The target is a bacterial toxin of the RelE/ParE family, from a type II toxin-antitoxin system.

Target sequence: MKFLTTRQQRTVLDTVDEQLKYEPLVETRNRKPMEPNSLATWELRIGNLRVYYDVEENTVSVVYIQAVGIKNRNRVRIGEEEIEL

Starting minibinder: GEEDEREVERLLSEAERAVDEGDVARVRELVEEIAEVLKRARFSRKFLLSVRERLLSIFSRLGGRGPVPYVPDPNQ

A model of the two together, with the target as the first chain:
């Protein structure tokens, strides 16, 4: 069973390509560093979607999308689990 | 190049089969191999978008947890 709809997948792909292409480690309105946790170091906000990512900074920078969540109020659902922001 | 595109395609096909079989550990291994190829070779934007779409689909089938590698296209 898919966690994300096809539209949600397209939205994530387009936004990641657009906003994480350059300077994914620069804080903006939609890109925020996270407090230490076991999920990721950065959060990209797309409406009620949350993309949790890390950046591997070597010769070539690679963004790793660690999880995608759906926000409802103060909680984010990742698959069948909910976490509190 | 073409050889690298064939390698990525092979790995993606294997990963998609592994998802069908429920072999999450195998999917993670294959995704890591895909990431290494993506880091060492150059690809057209069209090819990269198709790869990212398939990886995100795999990710969504596994419950929305990654990793899904995204290598910025230095030429676009």
């Amino acid at each position: 069973m898919k966690f994300l709809t096809t539209r949600q997948q397209r939205t994530v792909l387009d936004t990641v390509d657009e906003q994480l292409k350059y300077e994914p480690l620069v804080e903006t309105r939609n890109r925020k560093p996270m407090e230490p946790n076991s999920l990721a170091t950065w959060e990209l906000r797309i409406g009620n979607l949350r993309v949790y990512y890390d950046v591997e900074e070597n010769t070539v920078s690679v963004v790793y999308i660690q999880a995608v969540g759906i926000k409802n109020r103060n909680r984010v659902r990742i698959g069948e689990e909910e976490i509190e922001l | 190049g073409e050889e690298d595109e064939r390698e990525v395609e092979r790995l993606l096909s294997e990963a998609e089969r592994a998802v069908d079989e429920g072999d999450v550990a195998r999917v993670r291994e294959l995704v890591e191999e895909i990431a290494e190829v993506l880091k060492r070779a150059r690809f057209s934007r069209k090819f990269l978008l198709s790869v990212r779409e398939r990886l995100l689909s795999i990710f969504s089938r596994l419950g929305g947890r990654g990793p899904v590698p995204y290598v910025p296209d230095p030429n676009q």

Nothing here is measured in a laboratory: the structures and all effects on binding are a model's predictions.

## Trial 1: A35F

Binder A35, in helix 2, only grazes target Y64. What happens when A35F puts a ring there? The variant scores far below the start, which remains the working design. The model cannot place it reliably on the target; perhaps there is too little room for phenylalanine.

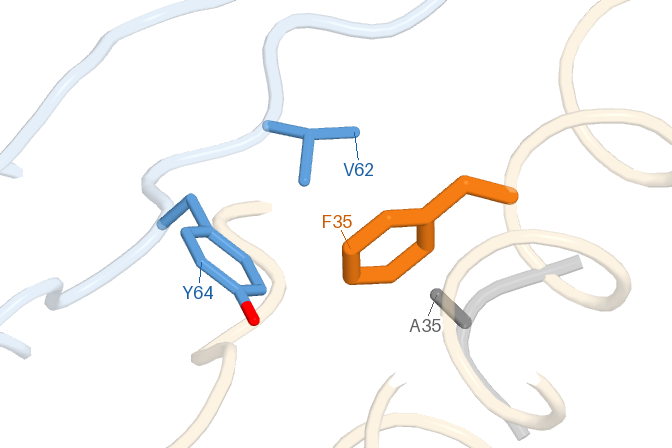
A35F beside target V62 and Y64, with the old side chain gray, the new one orange and target residues blue. Throughout, dashed lines are the polar contacts of just the one model drawn; the discussion ignores those that don't recur across predictions.

## Trial 2: R61Q and P69M

Binder R61, in helix 3, rests against target K2, and P69, in the binder's strand, against target Y64. How do R61Q and P69M fare together? They are predicted to weaken binding. No dependable complex emerges, so neither swap can be singled out.

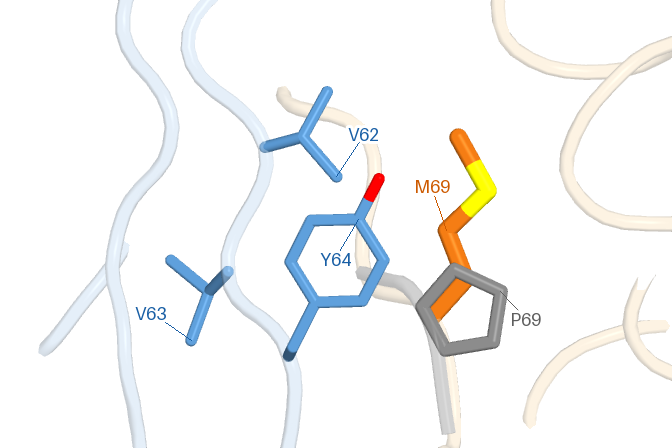
P69M with target V62, V63 and Y64.

## Trial 3: F59K and R65E

In binder helix 3, F59 lies across target I65, Q66, A67 and V68. The binder's loop residue R65 touches target I78 and pairs with target E81. What do F59K and R65E do? Predicted affinity is far lower, and the binding geometry is uncertain. Repulsion between the new glutamate and target E81 could contribute, but the swaps are not separated.

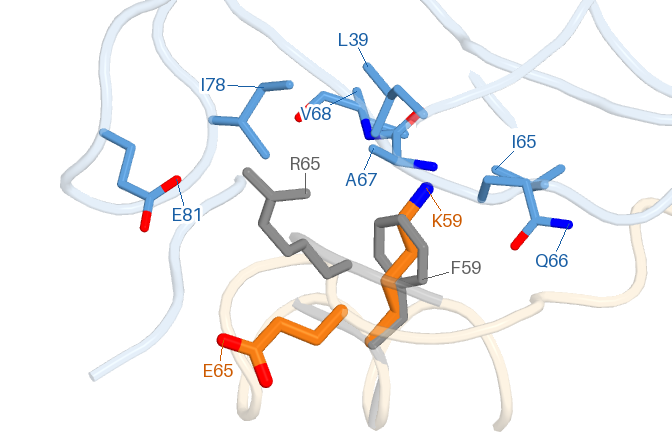
F59K and R65E, overlaid on the earlier pose, near target I65, V68, I78 and E81.

## Trial 4: A35M and Q76G

Binder A35 skims target Y64, and the binder's terminal Q76 skims target K21 and Y22. Do A35M and Q76G matter? The pair scores below the working design and has no reliable placement. Bulk at position 35 is again a suspect, though the glycine may share responsibility.

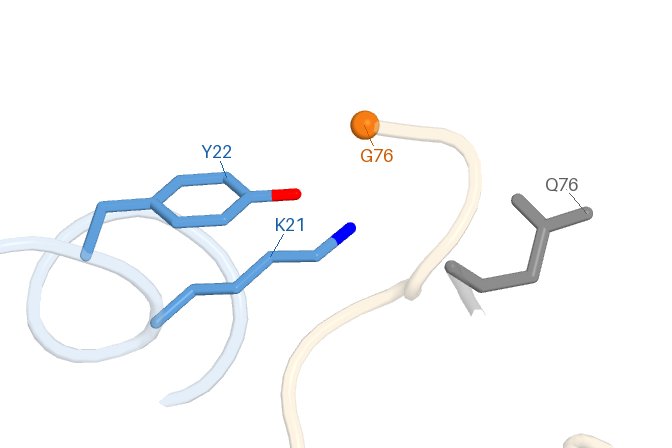
Q76G, overlaid on the earlier pose, beside target K21 and Y22.

## Trial 5: Q76E

What if Q76E brings a negative charge to that light contact with target K21 and Y22? Predicted affinity is about the same, and the swap is not kept. The glutamate forms a salt bridge with K21 and hydrogen-bonds to Y22 while leaning on it. At a chain end, competition from water and lost mobility may cancel such gains.

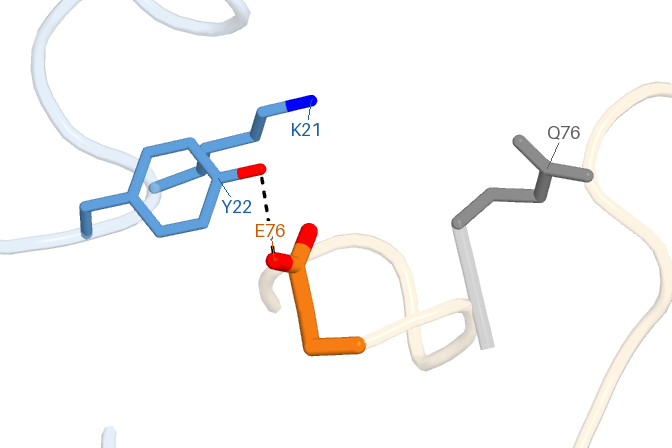
Q76E near target K21 and Y22, with the old binder overlaid on the new pose.

## Trial 6: E53D

Binder E53, in helix 3, forms a salt bridge with target R10 and touches target L13. How does the shortening swap E53D compare? It scores about level and is set aside. Aspartate keeps the L13 contact but loses the bridge; new hydrogen bonds from binder R52 and S60 may compensate.

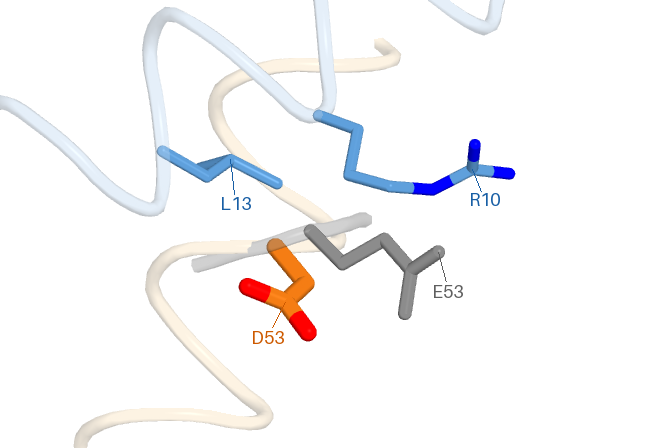
E53D with target R10 and L13.

## Trial 7: E53S and S60A

Binder E53 meets target R10 and L13, while S60, along the same helix, hydrogen-bonds to the backbone of target F3 and L4. What follows from E53S and S60A? Predicted binding hardly changes, and the working design stays. Both new residues make only faint contacts, suggesting that the original polar interactions bring little net benefit.

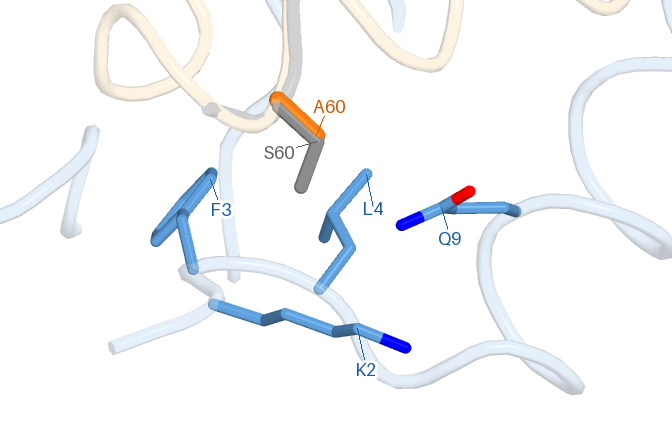
S60A among target K2, F3, L4 and Q9.

## Trial 8: R61K and V68E

Binder R61 touches target K2, and binder V68, in the strand, pairs its backbone with target I65. Where do R61K and V68E land? Far below the working design, with no trustworthy arrangement of the complex. Since R61K preserves charge, the likelier cause is a glutamate beside hydrophobic I65, although that swap is not tested alone.

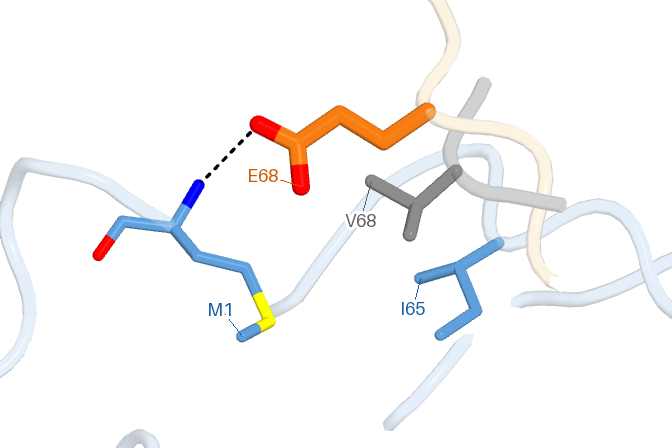
V68E with target M1 and I65.

## Trial 9: G66L, P67S, V68I and P72I

Along the binder's loop and strand, G66 and V68 make backbone hydrogen bonds to target Q66 and I65, respectively. Binder P67 rests on target Y64, and binder P72 brushes target K21 and S61. What comes of G66L, P67S, V68I and P72I? They are predicted to improve binding, and this becomes the working design.

Binder L66 makes only glancing contact, but S67 hydrogen-bonds to target Q66, and I68 adds packing against target I65. Binder I72 nestles against target K21, S61 and V63 and bonds to the S61 backbone. Unlike proline, isoleucine has a backbone NH to donate, so it plausibly extends the strand pairing. Still, the credit belongs to the group.

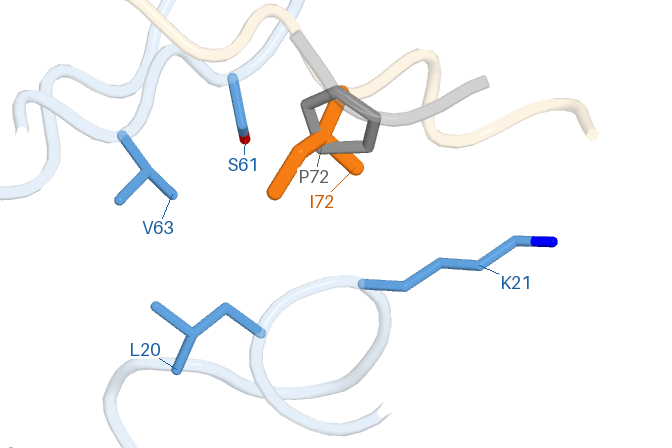
P72I among target L20, K21, S61 and V63.

## Trial 10: F59D

Binder F59 still covers target I65 through V68. What does F59D change? Predicted affinity stays roughly level, and the swap is dropped. Aspartate makes no lasting target contact, and binder I68 loses its packing on target I65. The contacts do not explain this tolerance; perhaps the ring costs about as much as it contributes.

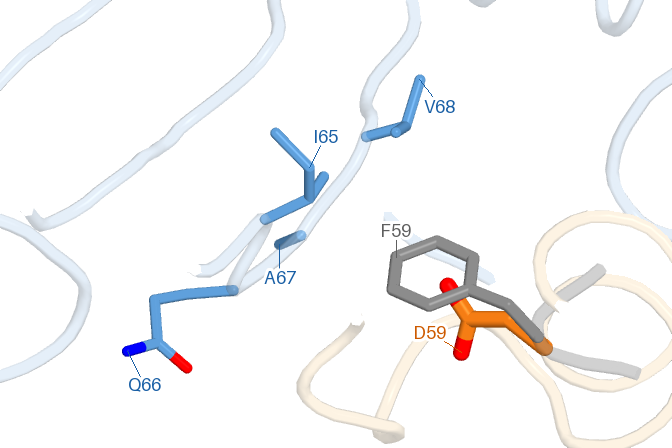
F59D beside target I65, Q66, A67 and V68.

## Trial 11: S67P and I72T

Binder S67 hydrogen-bonds to target Q66, and binder I72 sits against target K21, S61 and V63. How do S67P and I72T perform? They are predicted to impair binding. Proline touches Q66 without the hydrogen bond, while threonine keeps the backbone pairing but packs only against K21. Either loss could be responsible.

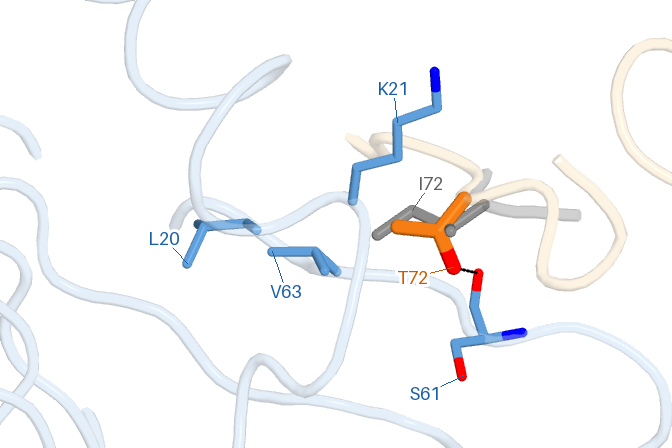
I72T with target L20, K21, S61 and V63.

## Trial 12: Y70Q

In the binder's strand, Y70 lies against target V16 and V63 and pairs with the V63 backbone. What is the effect of Y70Q? Predicted affinity is lower. Glutamine retains the backbone bond but trades the ring's packing for contact with target I65. This hydrophobic patch probably suits an aromatic ring better than a flexible amide.

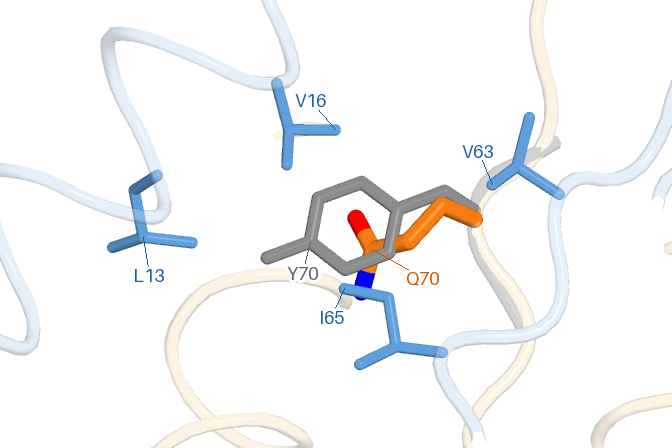
Y70Q among target L13, V16, V63 and I65.

## Trial 13: S57N and I72T

Binder S57, in helix 3, just reaches target Q9, while binder I72 contacts target K21, S61 and V63. What about S57N with I72T? This pair scores below the working design. Asparagine only brushes target K2 and Q9, and threonine this time keeps the V63 contact. The swap shared with trial 11 suggests that position 72 prefers a larger, less polar side chain.

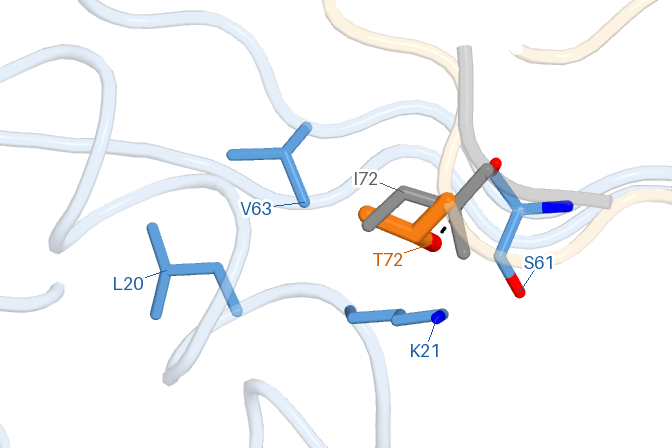
I72T against target L20, K21, S61 and V63.

## Trial 14: E53R, S60L, S67I and Y70V

Binder E53 pairs with target R10, and binder S60 bonds to target F3, L4 and Q9. Binder S67 bonds to target Q66, and binder Y70 covers target V16 and V63. How does the design respond to E53R, S60L, S67I and Y70V? The set is predicted to weaken binding.

The binder shifts, its R53 pairing with target D14 and D17 and its L60 meeting target Q9, V12, L13 and V68. Its I67 and V70 largely disengage, and its K39 loses a salt bridge to target E56. The new helix contacts may come at the strand's expense.

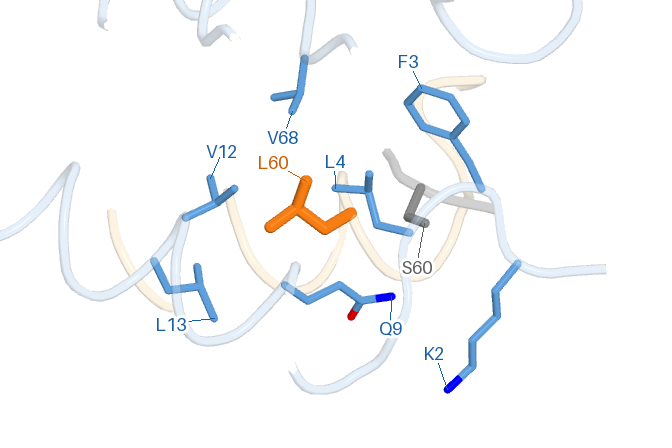
S60L among target F3, L4, Q9, V12, L13 and V68.

## Trial 15: F59L

Binder F59 spans target I65 through V68. What does F59L do? It is predicted to strengthen binding greatly and joins the working design. Leucine itself packs only against target V68, but binder L66 gains a backbone bond to target Q66, and binder R61 meets target K2. A smaller hydrophobic residue may let the neighboring loop settle while keeping a nonpolar contact that aspartate lacks.

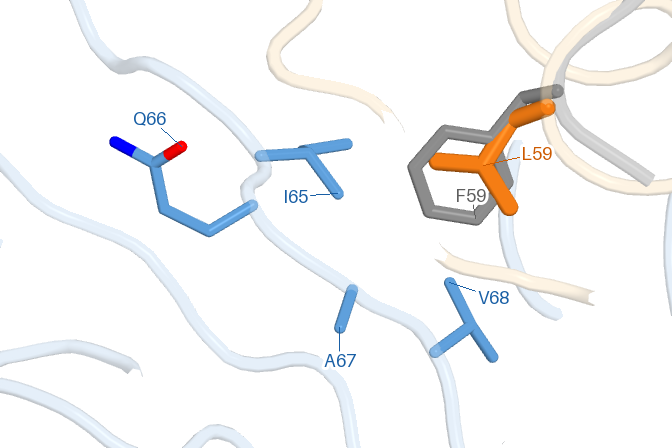
F59L beside target I65, Q66, A67 and V68.

## Trial 16: R52L and R65K

Binder R52, in helix 3, forms a salt bridge with target D17. Binder R65 forms another with target E81 and touches target L39 and A67. Where do R52L and R65K leave the design? Predicted affinity is higher, and both are carried forward. Both bridges disappear: leucine rests on target L13, and lysine stays against L39 and A67. Hydrophobic packing may be worth more here than those charge pairs, though neither swap is isolated.

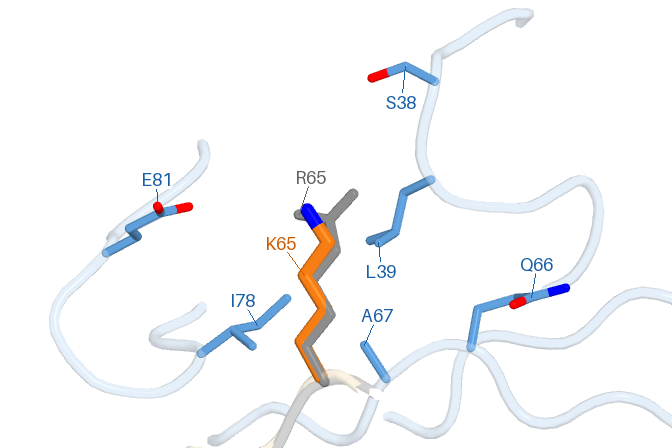
R65K near target L39, A67, I78 and E81.

## Trial 17: L59F, L66G, I68V and I72P

Binder L59 touches target V68, while binder L66, I68 and I72 pair with the backbones of target Q66, I65 and S61. What if L59F, L66G, I68V and I72P restore the starting residues? The variant scores far below the working design. Backbone bonds vanish at binder positions 66 and 72, and also at G63 and G64. That fits a loop and strand that depend on these residues together for their seating.

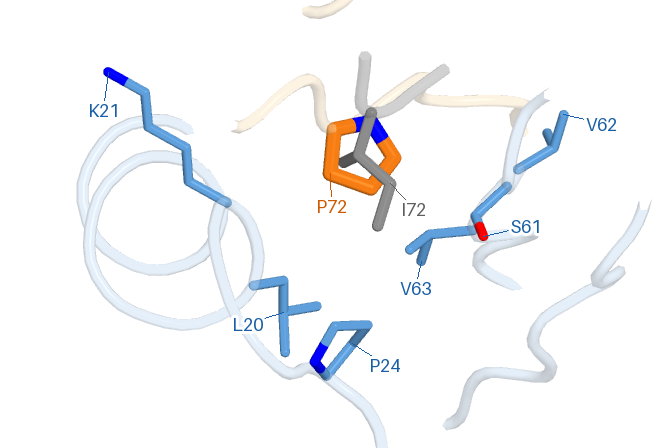
I72P among target K21, P24, S61 and V63.

## Trial 18: E14R, L38F, S57N and S67P

Binder E14 and L38, in helices 1 and 2, have no persistent target contact. Binder S57 grazes target K2 and Q9, and binder S67 bonds to target Q66. What do E14R, L38F, S57N and S67P add up to? Predicted binding is essentially unchanged, and none is kept.

Arginine stays off the target, phenylalanine brushes target V60, asparagine hydrogen-bonds to K2 and Q9, and proline leans on Q66. Tolerance of S57N and S67P here points further toward I72T as the liability in trials 11 and 13.

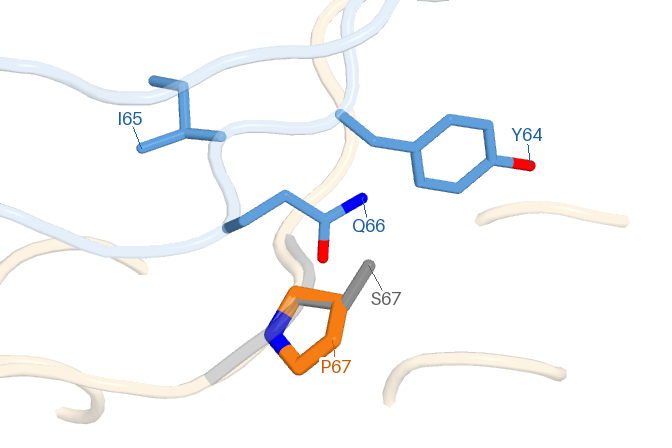
S67P with target Y64, I65 and Q66.

## What the predictions favor

The best design comes from trial 16 and scores far above the start. It carries R52L, F59L, R65K, G66L, P67S, V68I and P72I.

Final sequence: GEEDEREVERLLSEAERAVDEGDVARVRELVEEIAEVLKRARFSRKFLLSVLERLLSILSRLGGKLSIPYVIDPNQ

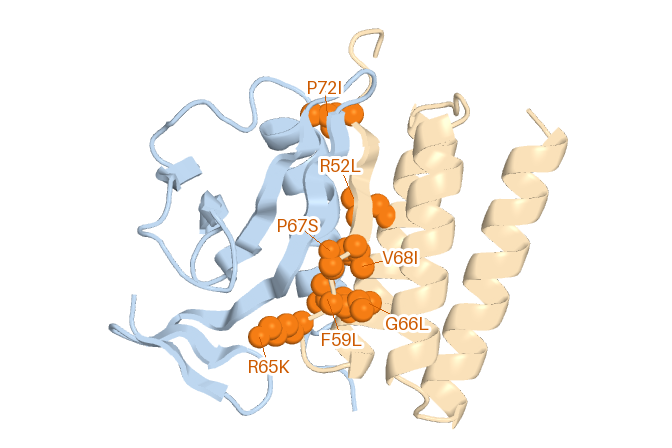
The final complex, with the target pale blue, the binder pale orange and side chains changed from the start as orange spheres.

The predictions favor a binder whose loop and strand pair backbone to backbone with target S61, V63, I65, Q66 and V68. Hydrophobic side chains accompany that pairing: isoleucine at binder positions 68 and 72, and an aromatic ring at 70. On helix 3, leucine at 59 is the clearest single gain, while binder L52 and L56 cover target L13. Salt bridges from binder positions 52, 53, 65 and 76 appear dispensable.

The predictions disfavor bulk at binder position 35 and glutamine at 70. On the less direct evidence of combined swaps, they also discourage glutamate at 65 or 68 and threonine or proline at 72. Overall, this target appears to reward a well-seated backbone with fitted nonpolar side chains more than added charge pairs.